An antibody against an Rrf2 family transcriptional regulator

An arginine projected from a helix at the modelled binding site, offering both a positive charge and a long flank to lie against. It belonged to our target, an Rrf2 family transcriptional regulator from Bradymonadales. Please take every structure here as computed, and every effect on binding as a prediction rather than a measurement.

The target sequence was: MEISARTMYGLRALVTMAGARALDPMSIQLIAEREGLPSKFLEGIMADLKRGGFVRSKRGANGGYVLARPASEITILEILRHMEGPVAPQPIEDRSGGPEPTPRQMAFSPVWNEIREATIRILGSYTIQSIADAVPEEPVGEFFPIYQI

The starting antibody Fv was: VH: EVQLQESGPSLVKPSQTLSLTCSVTGDSDPDSAYSWIRKFPGNKLEYMGYILYYEITKYHPSLKSRISITRDTSKNQHYLQLSSVTTEDTATYYCANRDLDYWGEGTLVTVSA VL: DIVLTQSPATLSVTPGDSVSLSCRASQSVYDWLHWYQQKSHESPRLLIKYADELESGIPSRFSGSGSGTDFTLSINSVETEDFGMYFCQQFSKSPTTFGGGTKLEIK

Predicted structure:
């Protein structure tokens, strides 16, 4: 499983939005400034997240994006599945169109299933809110590092 | 057009397990999430829980010990099981999508001796 | 759990009247509140999303307002097909909850 830069930017945008009040839309420009992201790239990411039902747009002078559900109801697994597709290996016995598994391939099945189950459990146990709660509070009056995670 | 249809027995005896099927047509998205809701006599609605892909579920805390929601994506069906029912579980049961923008027709289940 | 209290429980009106239905939350749900209509022998139908966003295909005589704890569904010039039950639903905090409903009936 690989997590693209695009997906990481989407996750960072959602976590930033979770730090705002629920009724306070964030513009693409504001999200991009806070996370050090290119605004044009973020436009495509936010449109994709909107298609996935994770954000909604608000019109007007104070418009922007808000979460479509509470941050505590958006799992990391849901975001990764939406943006990357399958996030864990398919079980050997479920692969269609391939040759029948050999006895040695079948012997690995418990290993791959254990990895699959652990991946799903871990990613499904974290929400955008739980990540937002883990973000350190920024000191008042101190200058920002310009790099982002 | 996505359509949802509940099916199952309309009468269940106390202490038995209520089992319902929701059949989905017109939705080709294997990542779709589905919910179960029930409406008691007197028009009280209760959200029971949902199921996502990878069989991830979330249940109403009051039902957590008795409820199981499962799915079979190859049949485009999802299932509700509610164990140890009493007459207080008599209700019309609906399936819906996760965000509750489209609902099935509902099926009345009566729990009675 | 967040309790949603709908009032009045029953509202008797003549077609052509304009009405307002109230939903009050026991704590702030921000704008994470939906309104549903349920006619006799039908399933619930989504009317208003996020307190004030009219769902596609719903007549413009329906509108919603409010945020926080106080919400209103308004029907401008009630039509005969509008009679039935109306429910509010919050999804701000798990578990998701519904109001007790308002019955809109012909006078």
């Amino acid at each position: 499983m690989e997590i693209s830069a695009r997906t990481m930017y989407g996750l960072r945008a959602l976590v930033t939005m979770a730090g705002a009040r629920a009724l306070d839309p964030m513009s693409i420009q504001l999200i991009a400034e806070r996370e050090g992201l290119p605004s044009k790239f973020l436009e495509g990411i936010m449109a994709d997240l909107k298609r996935g039902g994770f954000v909604r747009s608000k019109r007007g002078a104070n418009g922007g994006y808000v979460l479509a559900r509470p941050a505590s109801e958006i799992t990391i697994l849901e975001i990764l599945r939406h943006m990357e597709g399958p996030v864990a290996p398919q079980p050997i016995e479920d692969r269609s169109g391939g040759p029948e598994p050999t006895p040695r391939q079948m012997a690995f099945s418990p290993v791959w299933n254990e990895i699959r189950e652990a991946t799903i459990r871990i990613l499904g146990s974290y929400t955008i809110q739980s990540i937002a709660d883990a973000v350190p509070e920024e000191p008042v009056g101190e200058f920002f590092p310009i790099y982002q995670i | 057009e996505v359509q949802l249809q509940e099916s199952g027995p309309s009468l269940v005896k106390p202490s038995q397990t209520l089992s319902l099927t929701c059949s989905v047509t017109g939705d080709s998205d294997p990542d779709s999430a589905y919910s179960w809701i029930r409406k008691f006599p007197g028009n009280k609605l209760e959200y029971m829980g949902y199921i996502l892909y990878y069989e991830i579920t979330k249940y109403h805390p009051s039902l957590k010990s008795r409820i199981s929601i499962t799915r079979d994506t190859s049949k485009n069906q999802h299932y509700l099981q509610l164990s140890s029912v009493t007459t207080e579980d008599t209700a019309t049961y609906y399936c819906a999508n996760r965000d509750l923008d489209y609902w099935g027709e509902g099926t009345l289940v009566t729990v009675s001796a | 759990d967040i309790v949603l209290t709908q009032s009045p429980a029953t509202l008797s009106v003549t077609p052509g009247d304009s009405v307002s239905l109230s939903c009050r939350a026991s704590q702030s749900v921000y704008d994470w509140l939906h309104w549903y209509q349920q006619k006799s022998h039908e399933s619930p139908r989504l009317l208003i999303k996020y307190a004030d966003e009219l769902e596609s295909g719903i007549p413009s005589r329906f509108s919603g307002s409010g945020s926080g704890t106080d919400f209103t569904l308004s029907i401008n010039s009630v039509e005969t097909e509008d009679f039935g039950m109306y429910f509010c639903q919050q999804f701000s905090k798990s578990p998701t909850t519904f109001g007790g409903g308002t019955k809109l009936e012909i006078k």

That arginine was Arg81. Target residues go unprefixed, while H: and L: mark the antibody's heavy and light chains, numbered sequentially along each. The starting antibody was our first working design.

We begin with H:Ile56Glu and L:Tyr50Phe. The isoleucine lay against Leu77 and Ile120, while the tyrosine rested on Arg56 and hydrogen-bonded to the Ala68 backbone. Together the mutations made the antibody bind worse in the model. The glutamate found no steady partner, and the phenylalanine kept its packing but lost the hydrogen bond. Either a charge beside a greasy patch or the missing hydroxyl could have been responsible.

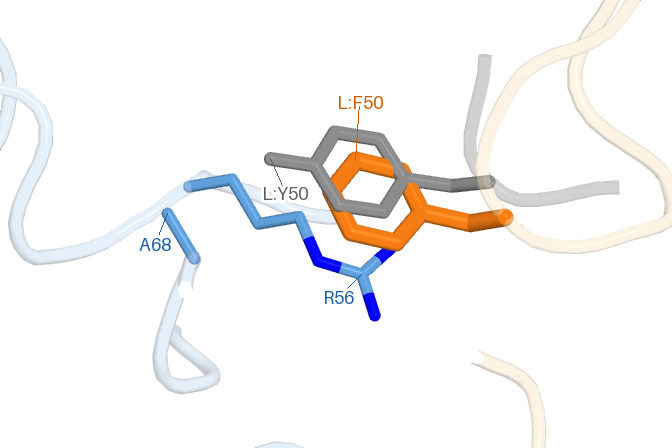
L:Tyr50Phe beside Arg56 and Ala68, with the old side chain gray, the new one orange and target residues blue. Here and below, any dashes link polar atoms that lie close in one sampled model; the text follows the consensus of the predictions, so the two can differ.

Next came H:Tyr54Ile and H:Lys58Arg. The tyrosine touched Leu77, Arg81, Val87, Arg116 and Ile120 and bonded to the Val87 backbone; the lysine paired with Glu73. Predicted affinity seemed about the same, and the working design stayed. The isoleucine held only Ile120, and the arginine merely brushed Glu73. A new salt bridge from H:Arg98 to Glu73 may have compensated.

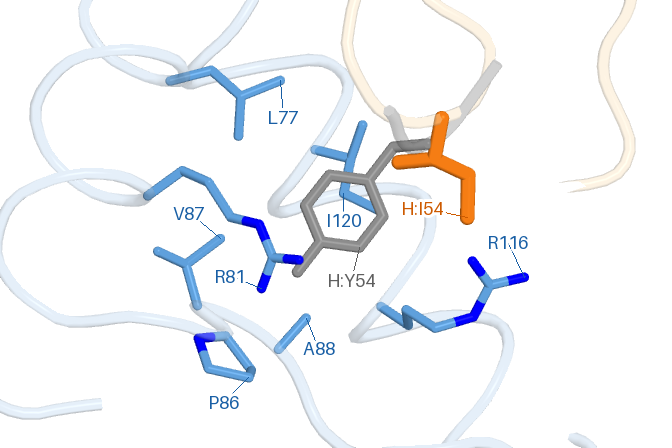
H:Tyr54Ile with Leu77, Arg81, Val87 and Ile120.

H:Asp31Thr removed a salt bridge to Arg81, and L:Tyr50Asp replaced the ring lying on Arg56. By the model's reckoning, this was a far weaker binder. It had no reliable pose, so we can only suspect that losing anchors on both chains was too much.

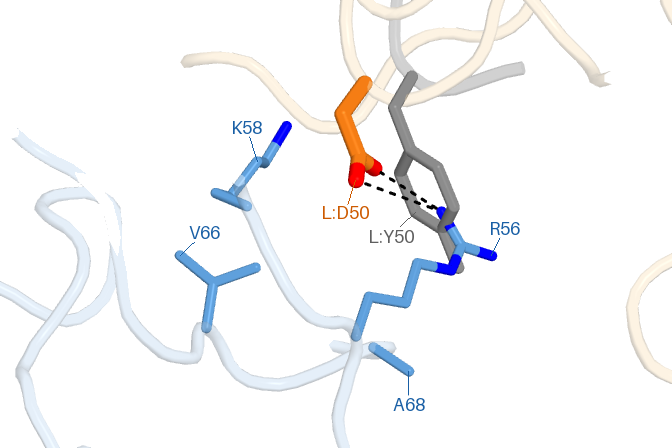
L:Tyr50Asp with Arg56, Lys58 and Ala68.

L:Tyr50Leu changed that same ring, alongside L:Phe91Trp, where the phenylalanine grazed Ala68 and Pro70. The predicted grip was far looser. Again the antibody could not be placed with confidence, leaving no contacts to explain the result.

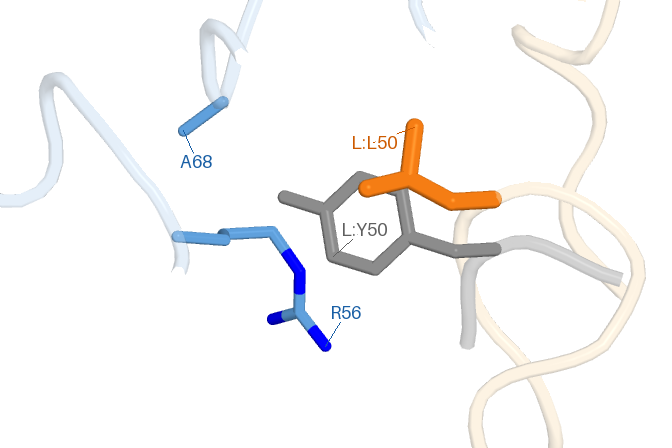
L:Tyr50Leu with Arg56 and Ala68.

H:Asp99Gln altered a residue just within reach of Arg69, and L:Trp32Val one that covered Ala22, Arg69 and Pro70. What the pair did, basically, was cut predicted binding sharply. No trustworthy pose emerged, though valine was plausibly too small to cover that loop.

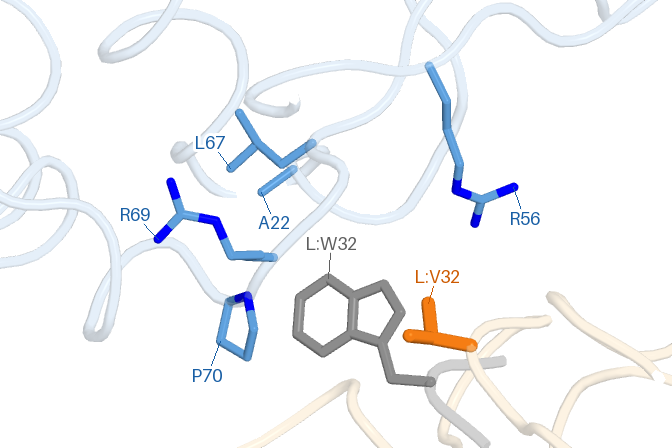
L:Trp32Val with Ala22, Arg69 and Pro70.

Then came H:Tyr53Phe and L:Tyr30Gly. The heavy-chain tyrosine lay across Leu77, Glu78 and Arg81, bonding to the Glu78 backbone; the light-chain one touched Ala22 and Leu23. These mutations made the antibody bind better in the model, and it became the working design. Phenylalanine kept the helix packing without the hydrogen bond, and glycine made no lasting contact. The ring apparently mattered more than its hydroxyl, but the contacts did not explain the gain.

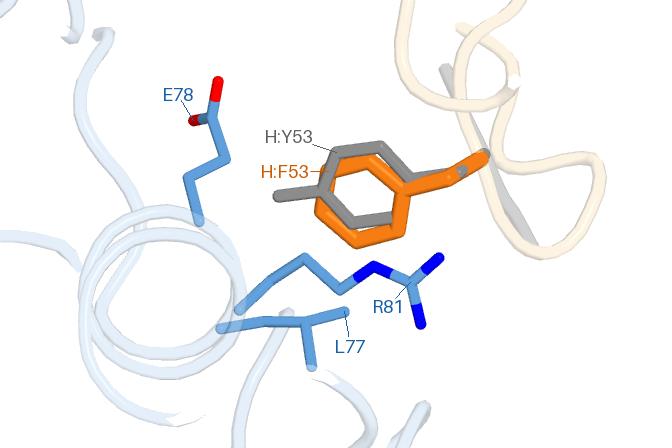
H:Tyr53Phe with Leu77, Glu78 and Arg81.

On that background we had H:Arg98Gln and L:Phe91Leu. The arginine paired with Glu78 while pressing against the like-charged Arg69, and the phenylalanine skimmed Ala68 and Pro70. Computed affinity appeared lower. Glutamine hardly reached Arg69 or Glu78, and leucine only grazed Pro70. Perhaps the salt bridge was worth more than the repulsion cost.

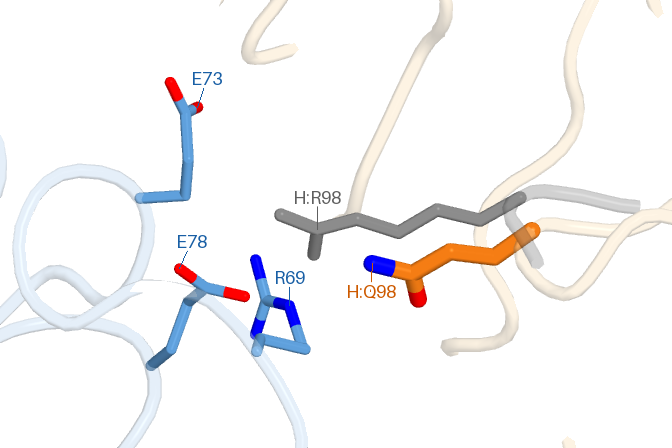
H:Arg98Gln with Arg69, Glu73 and Glu78.

L:Tyr50Leu returned, now with L:Ser94Asp. The tyrosine held Arg56 and Ala68, and the serine lay at the edge of Glu73. The model judged this a much weaker binder. Leucine kept only Arg56, the aspartate put negative charge beside Glu73, and L:Asp31 lost its salt bridges to Arg56 and Lys58. Both mutations probably hurt.

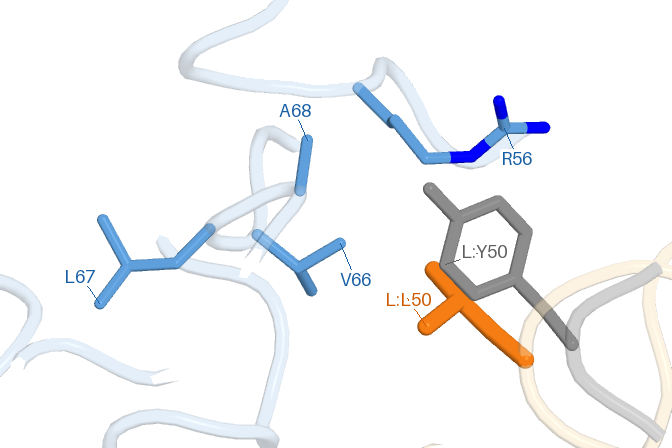
L:Tyr50Leu with Arg56, Leu67 and Ala68.

H:Leu52Met and L:Trp32Tyr followed. The leucine by now scarcely met Glu78, while the tryptophan lay along Leu67, Ala68, Arg69 and Pro70. The predicted grip was tighter, and this became the working design. Methionine settled against Glu78. Tyrosine still covered Arg69 and Pro70, and it added hydrogen bonds to the backbone of Leu67 and Arg69. A longer, flexible side chain and a ring with a well-placed hydroxyl could each have helped.

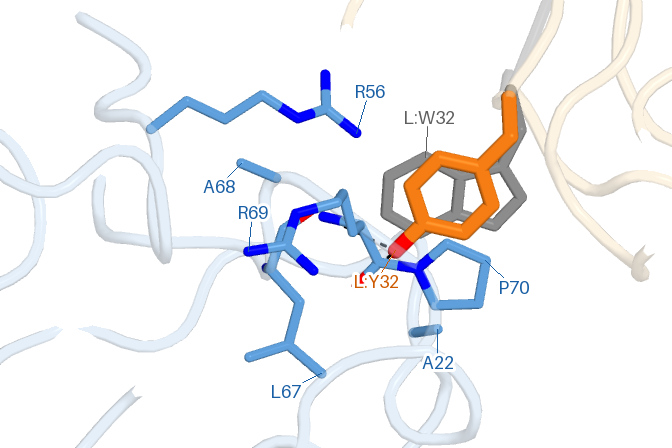
L:Trp32Tyr with Leu67, Ala68, Arg69 and Pro70.

Next were H:Tyr54Arg and L:Ser92Asn. The tyrosine packed against Arg81 and Ile120, with hydrogen bonds to Arg81 and the backbone of Val87 and Ala88; the serine brushed Pro70 and Ser72. The net effect was to reduce predicted binding. Asparagine leaned on Pro70, but arginine gave up the tyrosine's contacts and just reached Gln90. Since isoleucine had been tolerated here, positive charge near Arg81 may have been the trouble.

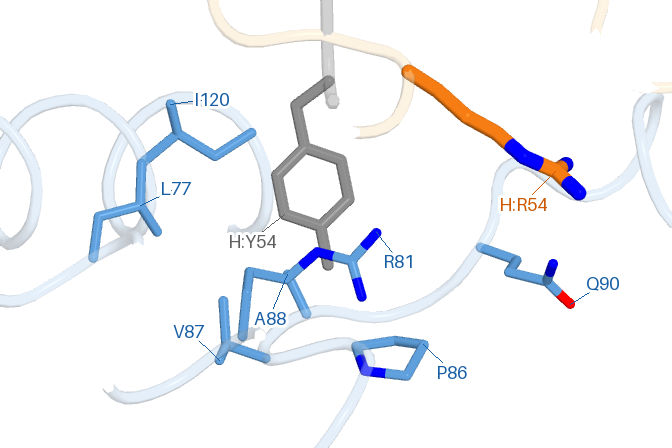
H:Tyr54Arg with Arg81, Val87, Ala88, Gln90 and Ile120.

H:Phe53Gln and L:Tyr50Gln replaced the ring on Leu77, Glu78 and Arg81 and the ring on Arg56 and Ala68. They made the antibody bind far worse in the model. The heavy-chain glutamine barely met the helix. The light-chain one kept its packing and bonded to Arg56 and the Leu67 backbone, while L:Tyr32 lost its own bond to Leu67. New salt bridges formed elsewhere too, yet polar contacts apparently could not replace the aromatic surfaces.

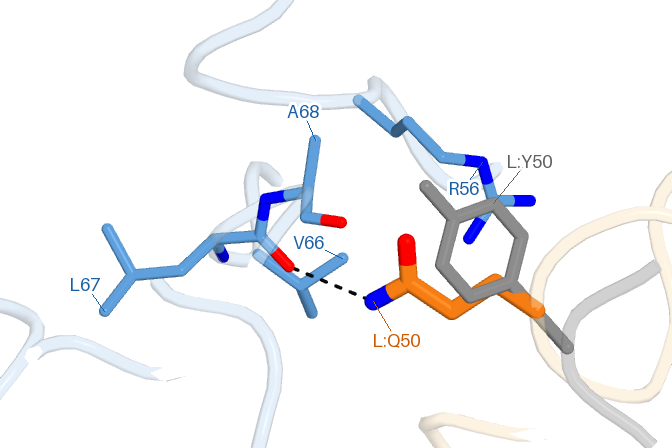
L:Tyr50Gln with Arg56, Leu67 and Ala68.

H:Phe53Gly removed the ring from that helix, while L:Ser94Ala trimmed the serine near Glu73. Predicted affinity was seemingly lower. Alanine bonded to Glu73 through its own backbone, but glycine only grazed Arg81, and neighboring H:Tyr54 let go of Arg81 and Ile120. The phenylalanine may therefore have positioned its neighbor as well as covering the helix.

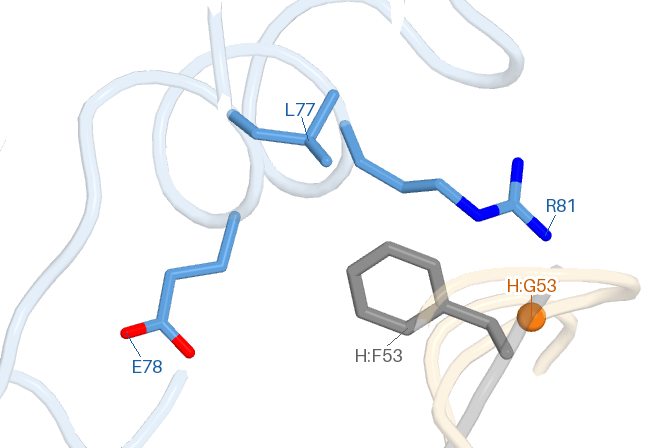
H:Phe53Gly with Leu77, Glu78 and Arg81.

Then we had L:Leu33Phe, at a position with no steady target contact, and L:Ser92Tyr, at the fringe of Pro70 and Ser72. By the model's reckoning, this was about as good a binder as the working design, which stayed. The phenylalanine made no lasting contact either. The tyrosine packed against Pro70, but L:Tyr32 lost its bond to the Arg69 backbone, possibly cancelling any gain.

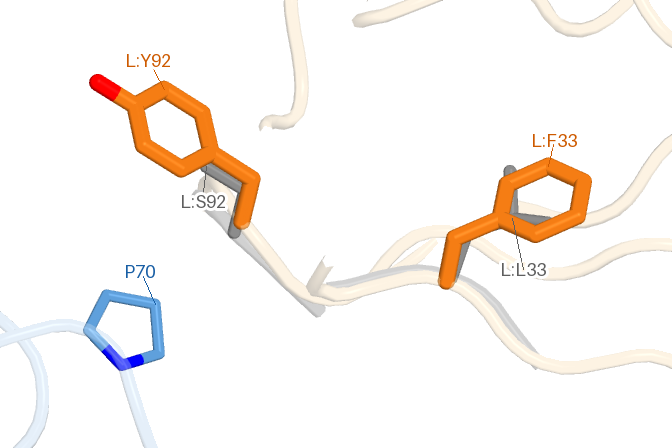
L:Ser92Tyr and L:Leu33Phe, with Pro70.

L:Ser92Pro and L:Ser94Thr changed the serines that lightly touched Pro70, Ser72 and Glu73. The computed grip was much looser. Proline met Pro70 and threonine bonded to Glu73, but L:Tyr32 lost its Arg69 backbone bond and H:Tyr54 its packing on Arg81. Proline may have distorted its loop; the contacts alone hardly explained so large a drop.

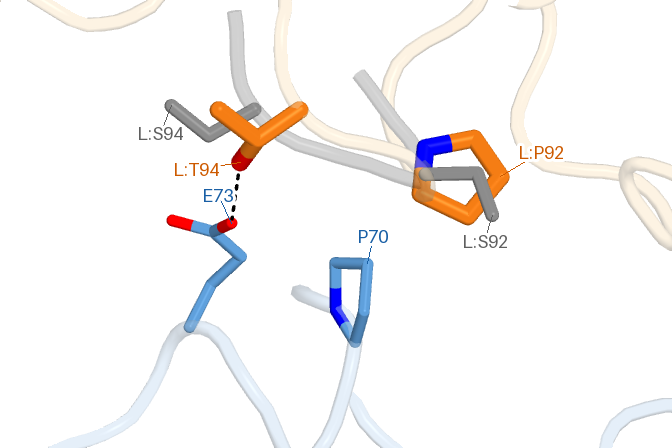
L:Ser92Pro and L:Ser94Thr with Pro70 and Glu73.

H:Lys58Arg returned at the salt bridge to Glu73, together with L:Tyr32His, where the tyrosine covered Arg69 and Pro70 and bonded to the Leu67 and Arg69 backbone. What they did was reduce predicted binding greatly. Arginine preserved the salt bridge, whereas histidine kept only Pro70. Suspicion fell on the histidine, likely too short to reach those backbone partners.

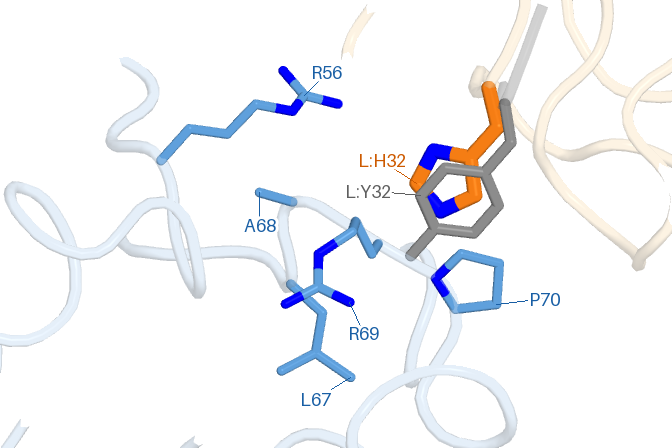
L:Tyr32His with Leu67, Arg69 and Pro70.

The best design overall thus carried H:Leu52Met, H:Tyr53Phe, L:Tyr30Gly and L:Trp32Tyr. It was predicted to bind far better than the start, with a confidently modelled interface.

Its sequence was: VH: EVQLQESGPSLVKPSQTLSLTCSVTGDSDPDSAYSWIRKFPGNKLEYMGYIMFYEITKYHPSLKSRISITRDTSKNQHYLQLSSVTTEDTATYYCANRDLDYWGEGTLVTVSA VL: DIVLTQSPATLSVTPGDSVSLSCRASQSVGDYLHWYQQKSHESPRLLIKYADELESGIPSRFSGSGSGTDFTLSINSVETEDFGMYFCQQFSKSPTTFGGGTKLEIK

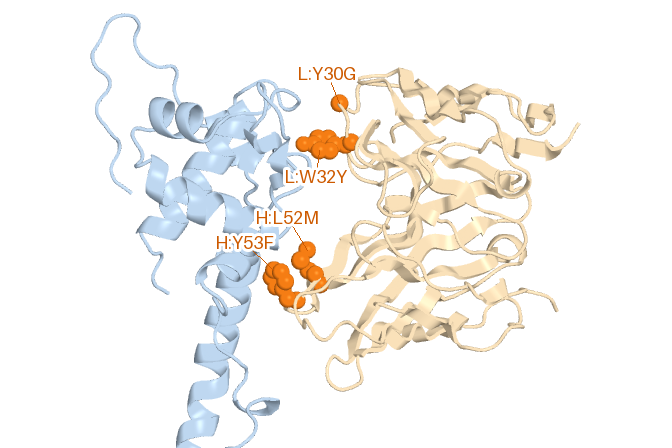
The final complex, with the target pale blue, the antibody pale orange and side chains differing from the start as orange spheres.

So what did this target want? Remembering that mutations came in pairs, the predictions favored aromatic rings on both chains. On the helix bearing Leu77, Glu78 and Arg81, they favored phenylalanine at H:53 with methionine at H:52, and uncharged, water-avoiding side chains at H:54 and H:56 toward Ile120. Along Arg56 and the Leu67 to Pro70 stretch, they favored tyrosines at L:32 and L:50, able both to pack and to bond to exposed backbone. L:30 needed no side chain.

Complementary charges completed the modelled interface: H:Asp31 for Arg81, H:Lys58 for Glu73, H:Arg98 for Glu78, and L:Asp31 and L:Glu53 for Arg56. The predictions argued against small or polar replacements for the rings at H:53, L:32 and L:50, against positive charge at H:54 or negative charge at H:56 and L:94, and, tentatively, against proline at L:92.